The target was a eukaryotic Maf-like protein.

Target sequence: MSVVLGSSSRWRASLVEKALPTGFTLHPKQLSPDIDEKAIRRPDPNDLVTAIANAKTDALLKVIEEKGASDADYLICADQVIVFDSVVREKPIDKAQAKEHLQSYGEQNKPAVCTSGIVVTNLRTGKRYSGVDIAIQHFLKVPDQVADALIEKGDIMYCAGSFVAEDPLLEPYLGPREGEMESVQGMPVALTVSLLQQAAAEN

Starting nanobody (numbered sequentially, not by an antibody scheme): QVQLVESGGGLVQAGDSLRLSCAASGRTSSIVSMGWFRQAPGKERERVASIILVNGNIDYADSVKGRFTISRDNAKRTLYLQMNTLKPEDTAVYYCAALDPLADYYWGQGTQVTVSS

Predicted complex (target, then binder):
């Protein structure tokens, strides 16, 4: 059974490919939804990531219809935000914001709450399966030199909350993690596999 | 808006067991995690055990793995910490905690656990 990922994220593609159960294969070409995510606002972070993941699904289903049938059996769309200090954090808008985000967790001694929404669509039936995952990442204080090096490396500019948990430069400054490492990395694999299996069971 | 009340602490000898309870009340709809933290004199508060509410994932600090067990009774809105094979190093004030990322941690008043050798 073929699965297409509706994301341009190489982090998500890698995590999904490693986690797929026997009988599922990841389609080699990812689809990239063209939506204005910032136009979608919800006060509840769970509702927000669910709404954005559904909007990505809507956009990609239109692309699939216009270009004819996809040769995939399932579509996976995802969205993640980091909730911190009563604020929903998405990708940083500039380097100054990235540094402020990255150092805030340890300096304020408050964790990053990784909130992910997943939507799996059975492309034959159109039925959707969705869920939300939570993971919590605590931080030690990140020194200015380390923060500046991470910003120069650039990967954190593409990450909600401005951190890449698996980066070796950051690893010494991570505290405990509650929940799935893959969820902190941007893709809750246990939830994704569960939804995919539910979608497959309806056949 | 969440109230947490701990009970079950006390003075025990090394090797003994204790069971801590935390009764939760109030509005819990935005809580993502509940757990136990502890603070020994002169040390920072540290996480001991936690549960992610949406999926039930449990995590323990390395120092307590295999000795402590966290659990919930959803019907009673009660969180438990079963502490077996207690050591003098486990001596601390134990706090029940609930994380609301839109507000902060809610904390109980704490319950003293003292383990004598």
């Amino acid at each position: 059974m073929s699965v297409v990922l509706g994301s341009s994220s190489r982090w998500r593609a890698s995590l999904v490919e490693k986690a797929l159960p026997t009988g599922f294969t990841l389609h080699p070409k990812q689809l990239s939804p063209d939506i204005d995510e910032k136009a979608i606002r919800r006060p509840d972070p769970n509702d927000l990531v669910t709404a954005i993941a559904n909007a990505k699904t809507d956009a990609l289903l239109k692309v699939i219809e216009e270009k004819g049938a996809s040769d995939a059996d399932y579509l996976i769309c995802a969205d993640q935000v980091i909730v911190f200090d009563s604020v929903v954090r998405e990708k940083p808008i500039d380097k100054a914001q990235a540094k402020e985000h990255l150092q805030s967790y340890g300096e304020q001694n408050k964790p990053a709450v990784c909130t992910s929404g997943i939507v799996v669509t059975n492309l034959r039936t159109g039925k959707r399966y969705s869920g939300v995952d939570i993971a919590i990442q605590h931080f030690l204080k990140v020194p200015d030199q380390v923060a500046d090096a991470l910003i120069e490396k650039g990967d954190i500019m593409y990450c909600a909350g401005s951190f890449v948990a698996e980066d070796p430069l950051l690893e010494p400054y991570l505290g405990p993690r509650e929940g799935e490492m893959e969820s902190v990395q941007g893709m809750p694999v246990a939830l994704t596999v569960s939804l995919l299996q539910q979608a497959a069971a309806e056949n | 808006q969440v109230q947490l009340v701990e009970s079950g602490g006390g003075l025990v000898q090394a090797g003994d067991s204790l069971r801590l309870s935390c009764a939760a009340s109030g509005r819990t709809s935005s809580i993502v995690s509940m757990g136990w933290f502890r603070q020994a004199p002169g040390k920072e508060r540290e996480r001991v055990a936690s549960i992610i509410l949406v999926n039930g994932n449990i995590d323990y600090a390395d120092s307590v793995k295999g000795r402590f067990t966290i659990s919930r009774d959803n019907a009673k809105r009660t969180l438990y910490l079963q502490m077996n094979t207690l050591k003098p190093e486990d001596t601390a004030v134990y706090y029940c905690a609930a994380l609301d990322p839109l507000a902060d941690y809610y904390w109980g008043q704490g319950t003293q656990v003292t383990v004598s050798s």

All structures and binding effects described here were predicted by computation rather than measured.

The first variant changed the binder's Tyr105 to Asn in CDR3, removing a ring that packed on target Pro111. Its predicted interface was far worse than that of the parent sequence, the best design at that point. No reliable pose emerged, so the loss of ring packing was only a possible cause.

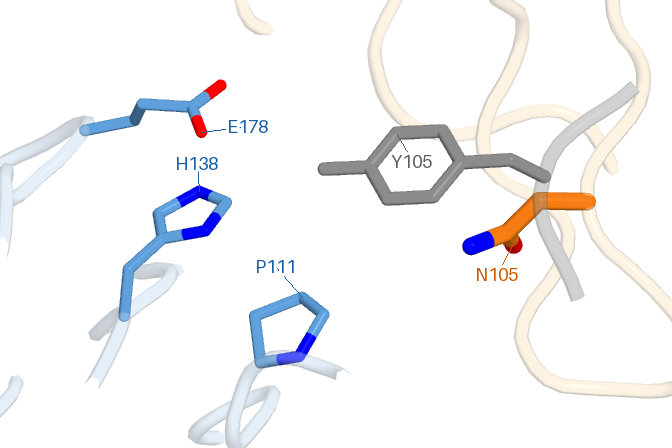
Tyr105 to Asn, overlaid on the parent pose near target Pro111, with the old side chain gray, the new one orange and target residues blue. Only one of the repeated predictions is pictured each time, with dashes for its possible hydrogen bonds; the description keeps to bonds found in a majority of the models.

In CDR2, the binder's Val54, which rested against target Ile134, was changed to Phe. This variant seemed, in the prediction, to bind far less strongly than the parent sequence, and it had no dependable pose. Both residues are hydrophobic, so the trouble may have been the size and rigidity of the ring.

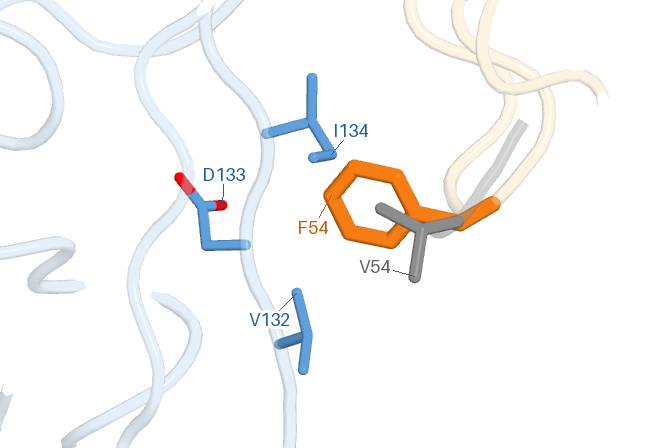
Val54 to Phe, with target Val132, Asp133 and Ile134.

Next door, Asn55 to Thr replaced a binder residue that hydrogen-bonded to target Asp133. In silico, affinity was on par with the parent sequence, and the edit was not kept. Thr55 packed on Asp133 without the bond, while the binder's Asp59 gained packing on target Glu178 and a hydrogen bond to the Gly179 backbone. Either the original bond mattered little or these gains offset its loss.

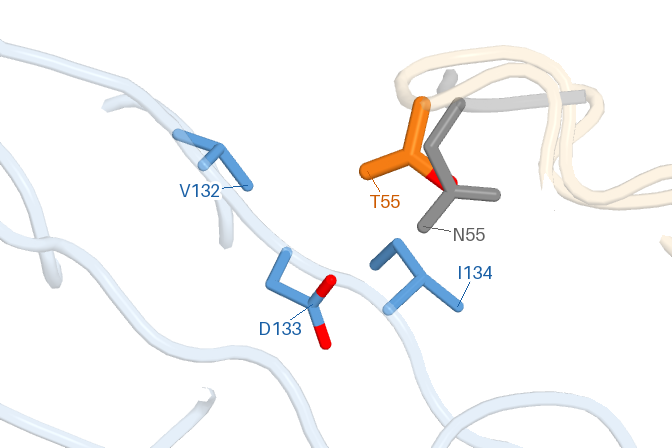
Asn55 to Thr, with target Val132, Asp133 and Ile134.

The binder's Ser50, in CDR2, hydrogen-bonded to target Glu178 and was changed to Leu. With Leu in place, the target was predicted to be engaged far worse than by the parent sequence. The model could not place the binder with confidence. Leu is bulkier than Ser and offers a carboxylate no hydrogen bond, and either could have mattered.

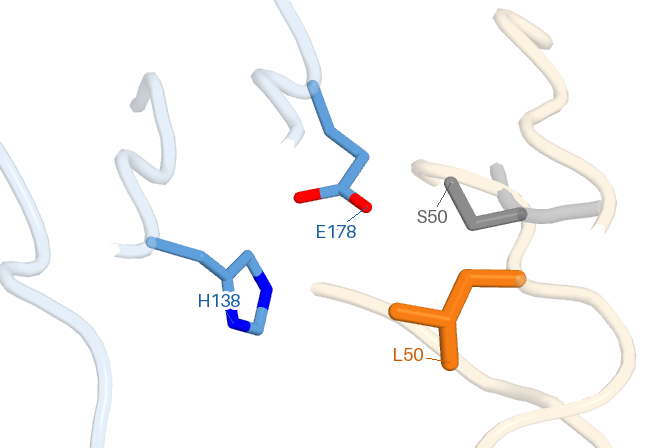
Ser50 to Leu, with target His138 and Glu178.

Ser50 to Asp exchanged the same hydroxyl, a partner of target Glu178, for an acid. When it was introduced into the parent sequence, computed binding declined steeply. The pose was uncertain, but two neighboring carboxylates would be expected to repel each other.

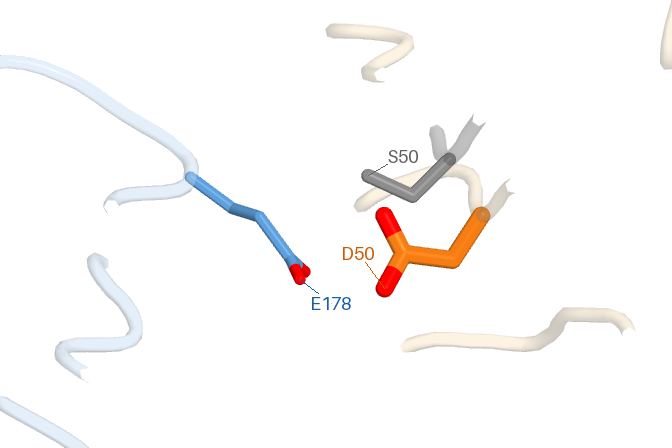
Ser50 to Asp, with target Glu178.

Back in CDR3, Tyr105 to Arg put a long, positive side chain where the ring had met target Pro111. The prediction suggested a far less potent binder than the parent sequence. No trustworthy pose was available to show whether charge, shape or lost packing was responsible.

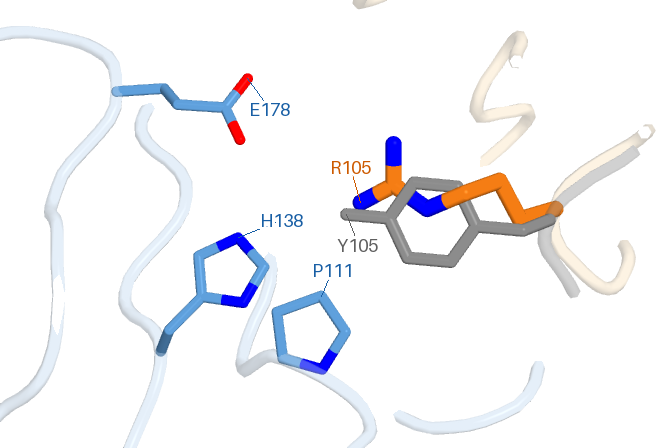
Tyr105 to Arg, with target Pro111, His138 and Glu178.

Ser50 to Met traded the binder's hydrogen bond to target Glu178 for a flexible, nonpolar chain. The modelled interface was far poorer than that of the parent sequence, with no settled pose. Flexibility apparently could not make up for added bulk or the missing hydroxyl.

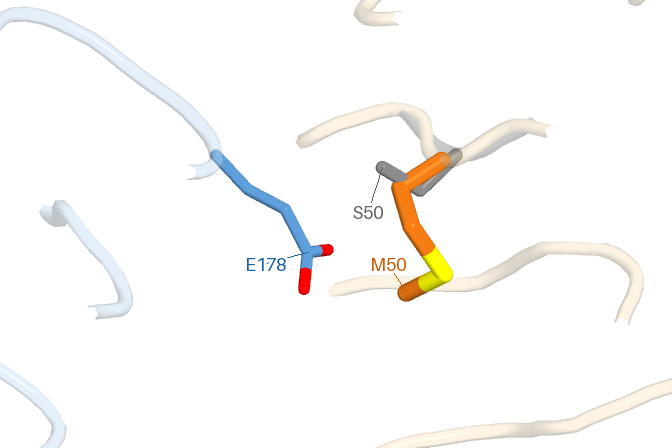
Ser50 to Met, overlaid on the parent pose, with target Glu178.

Ser50 to Gln offered target Glu178 an amide in place of the hydroxyl it had bonded to. The variant appeared to bind much more weakly than the parent sequence in the model, and its placement was unreliable. Because Gln can donate hydrogen bonds, this suggested that size mattered as well as polarity.

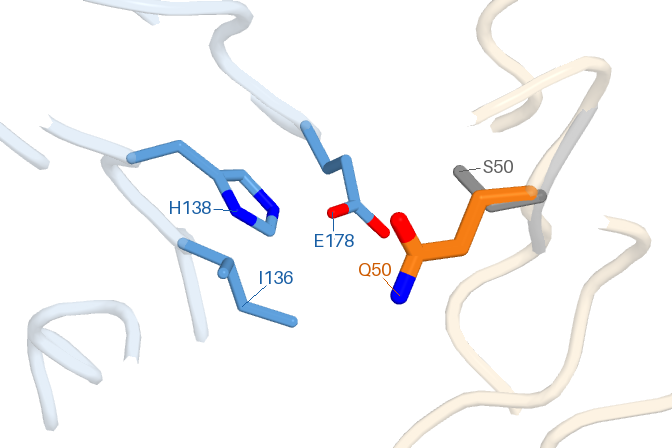
Ser50 to Gln, overlaid on the parent pose, with target Ile136, His138 and Glu178.

In CDR3, the binder's Leu102 packed on target Pro45 and made a backbone hydrogen bond with target Ser86. It was changed to Val. Computed affinity fell far below that of the parent sequence, and no convincing pose was found. The shorter, beta-branched Val may have failed to reach Pro45 or altered the loop's shape.

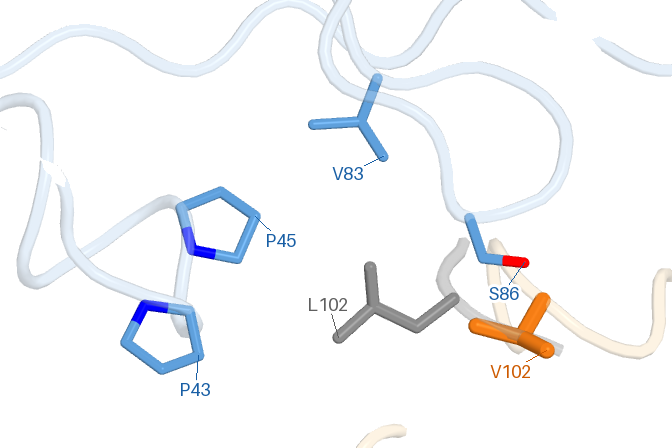
Leu102 to Val, with target Pro43, Pro45, Val83 and Ser86.

Asn55 to Tyr placed an aromatic ring at the CDR2 position that bonded to target Asp133. With this edit, predicted engagement was far worse than for the parent sequence, and the pose was unresolved. Since Thr had been tolerated without the bond, bulk was the likelier problem.

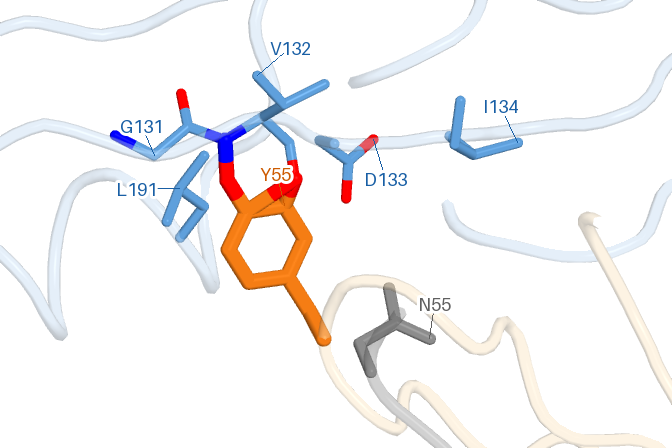
Asn55 to Tyr, with target Val132, Asp133 and Ile134.

The binder's Ile52, in CDR2, packed against both Ile134 and Glu178 of the target. Ile52 to Val shortened it by one carbon. On introducing this edit, predicted binding dropped sharply from the level of the parent sequence. Without a credible pose the cause remained uncertain, but so large an effect suggested a need for a close fit.

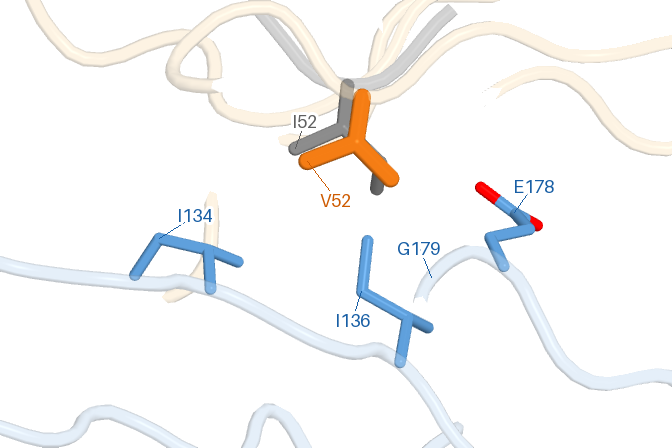
Ile52 to Val, with target Ile134, Ile136, Glu178 and Gly179.

Tyr105 to Ser replaced the CDR3 ring on target Pro111 with a small polar group. The edit was predicted to leave the binder about as potent as the parent sequence, and it was not carried forward. Ser105 made no lasting target contact, while the binder's Asp59 gained packing on target Glu178 and a hydrogen bond to the Gly179 backbone. The ring therefore seemed dispensable, and the contacts did not explain why Asn and Arg had fared so differently.

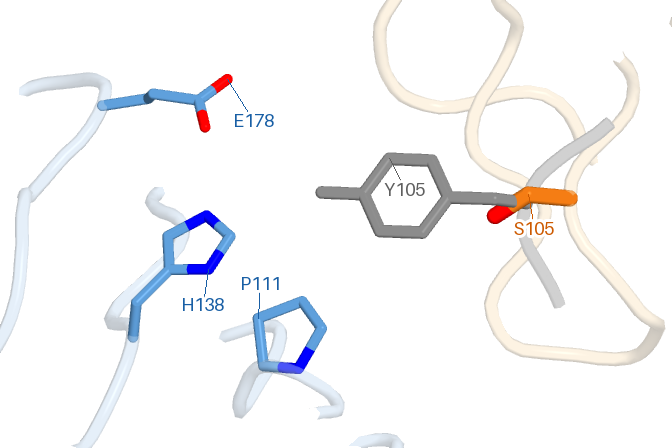
Tyr105 to Ser, with target Pro111, His138 and Glu178.

Ser50 to Lys set a positive charge where the binder's hydroxyl had bonded to target Glu178. The computed interface was far worse than that of the parent sequence and lacked a well-defined pose. Even an opposite charge did not help. Every replacement was larger than Ser, which pointed to a site with room only for a small side chain.

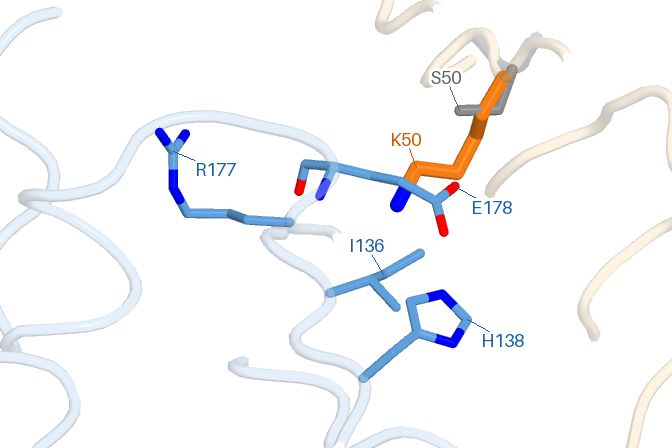
Ser50 to Lys, overlaid on the parent pose, with target Ile136, His138, Arg177 and Glu178.

Val54 to Ile added one carbon to the CDR2 residue lying on target Ile134. The variant was predicted to bind more strongly than the parent sequence and became the new parent. Ile54 kept the Ile134 contact and also reached target Val132, and the binder's Asp59 gained packing on target Glu178. A modest aliphatic extension apparently covered more of this hydrophobic patch, where Phe may have been too large.

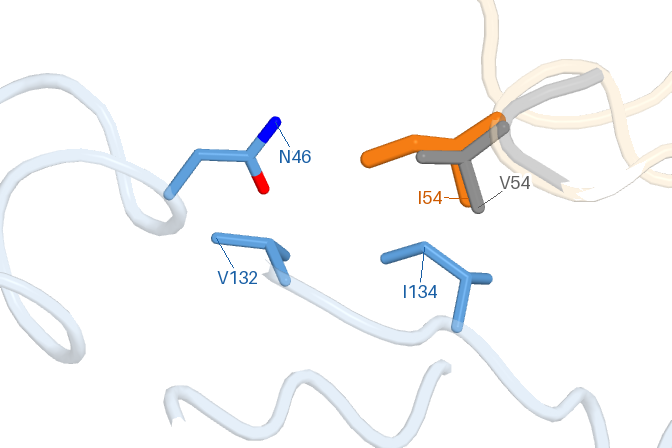
Val54 to Ile, with target Val132 and Ile134.

On this new parent, Leu102 to Tyr changed a CDR3 residue that packed on target Pro45 and Ser86 and made a backbone hydrogen bond with the latter. In silico, affinity declined relative to the parent sequence. Tyr102 retained the Pro45 contact and a backbone bond to Ser86, but no longer packed on Ser86. Taken with the Val result, this suggested that Leu fitted better than either a shorter chain or a ring.

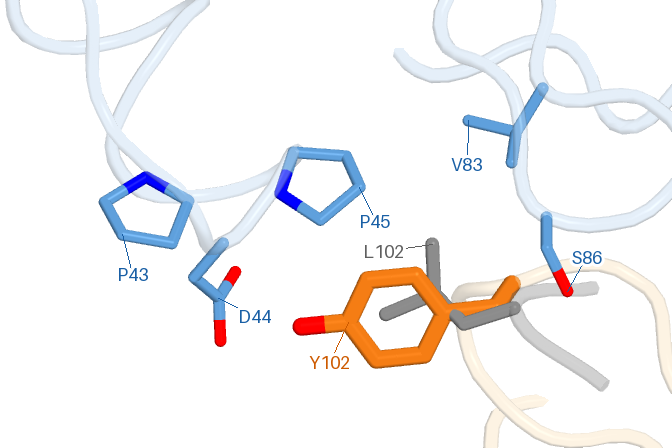
Leu102 to Tyr, with target Pro43, Asp44, Pro45, Val83 and Ser86.

The binder's Asn57, in CDR2, only grazed target Gly179 and Glu180 and was changed to Tyr. With Tyr in place, the target was predicted to be engaged better than by the parent sequence, and the edit was kept alongside Ile54. Tyr57 packed on target Glu178 and Gly179 and hydrogen-bonded to the Gly179 backbone. The binder's Asn55 also gained a bond to the backbone of target Ile134. Glycine leaves its backbone exposed, which probably suited a flat ring carrying a hydroxyl.

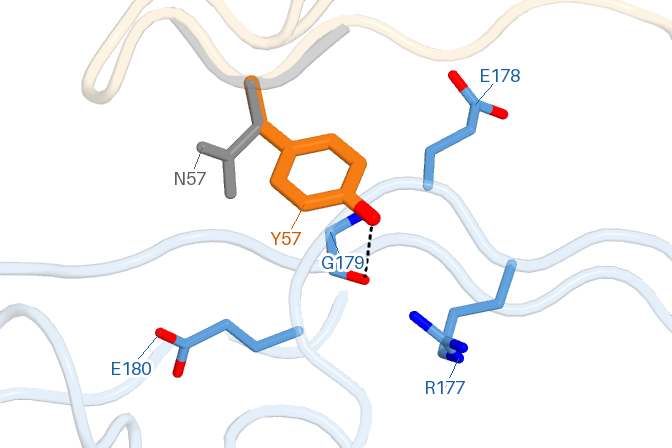
Asn57 to Tyr, with target Arg177, Glu178, Gly179 and Glu180.

Ile52 to Met swapped the branched binder side chain on target Ile134 and Glu178 for an unbranched one. When it was introduced into the parent sequence, modelled binding declined greatly. Met52 still touched both residues, but the binder's Arg47 lost its packing and salt bridge with target Glu178 and lay against target Pro176 instead. The binder's Ile54 also lost target Val132. As the Val variant had hinted, the exact shape of Ile seemed important, perhaps for holding neighboring contacts in place.

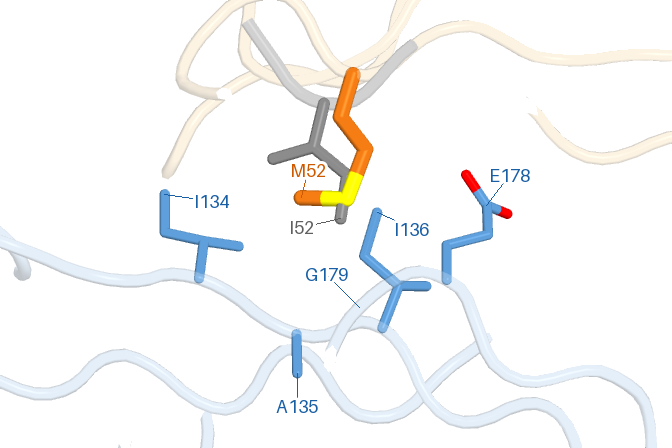
Ile52 to Met, with target Ile134, Ile136 and Glu178.

In CDR3, the binder's Pro101 packed on target Val83 and Val113 and shared a backbone-to-backbone hydrogen bond with target Ser86. Pro101 to Gln was predicted to make the binder more potent than the parent sequence, and the edit was kept. Gln101 had different partners, hydrogen-bonding to target Asp44 and packing on Pro45. The binder's Leu99 gained packing on target Pro111 and Val113, and its framework Arg45 gained a backbone hydrogen bond with target Gln108. Removing the rigid proline may have let the loop resettle, so the benefit need not have come from the amide alone.

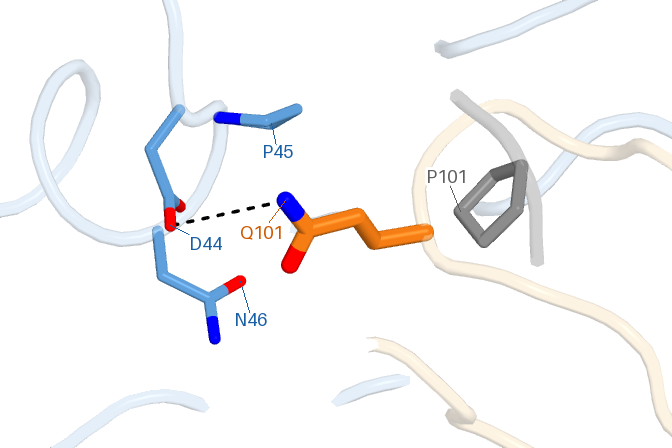
Pro101 to Gln, with the old binder overlaid on the new pose, beside target Asp44, Pro45 and Asn46.

The best design overall carried Val54 to Ile, Asn57 to Tyr and Pro101 to Gln. Its interface was modelled with confidence, and it was predicted to bind far better than the starting nanobody.

Final sequence: QVQLVESGGGLVQAGDSLRLSCAASGRTSSIVSMGWFRQAPGKERERVASIILINGYIDYADSVKGRFTISRDNAKRTLYLQMNTLKPEDTAVYYCAALDQLADYYWGQGTQVTVSS

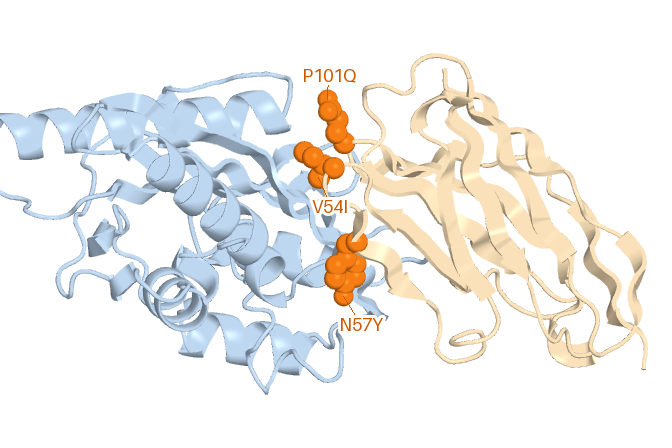
The whole final complex, with the target pale blue, the binder pale orange and the side chains that differ from the start as orange spheres.

The predictions favored a binder that surrounded target Glu178 with the hydroxyls of Ser33 and Ser50, a salt bridge from Arg47, and packing from Ile52 and Tyr57, whose ring also covered target Gly179. On the target strand from Val132 to Ile136, they favored branched aliphatic side chains, with Ile at binder positions 52 and 54, and a compact polar residue such as Asn or Thr at 55 facing target Asp133.

In CDR3, they favored Gln101 toward target Asp44 and Leu102 on target Pro45. The binder's Leu99 and Ala103 covered the hydrophobic surface around target Val83, Pro111 and Val113, although neither was varied. Position 105 accepted Tyr or Ser.

The predictions argued against enlarging binder Ser50, whatever the charge, and against even conservative changes at Ile52. They also disfavored aromatic rings at binder positions 54, 55 and 102, Val at 102, and Asn or Arg at 105.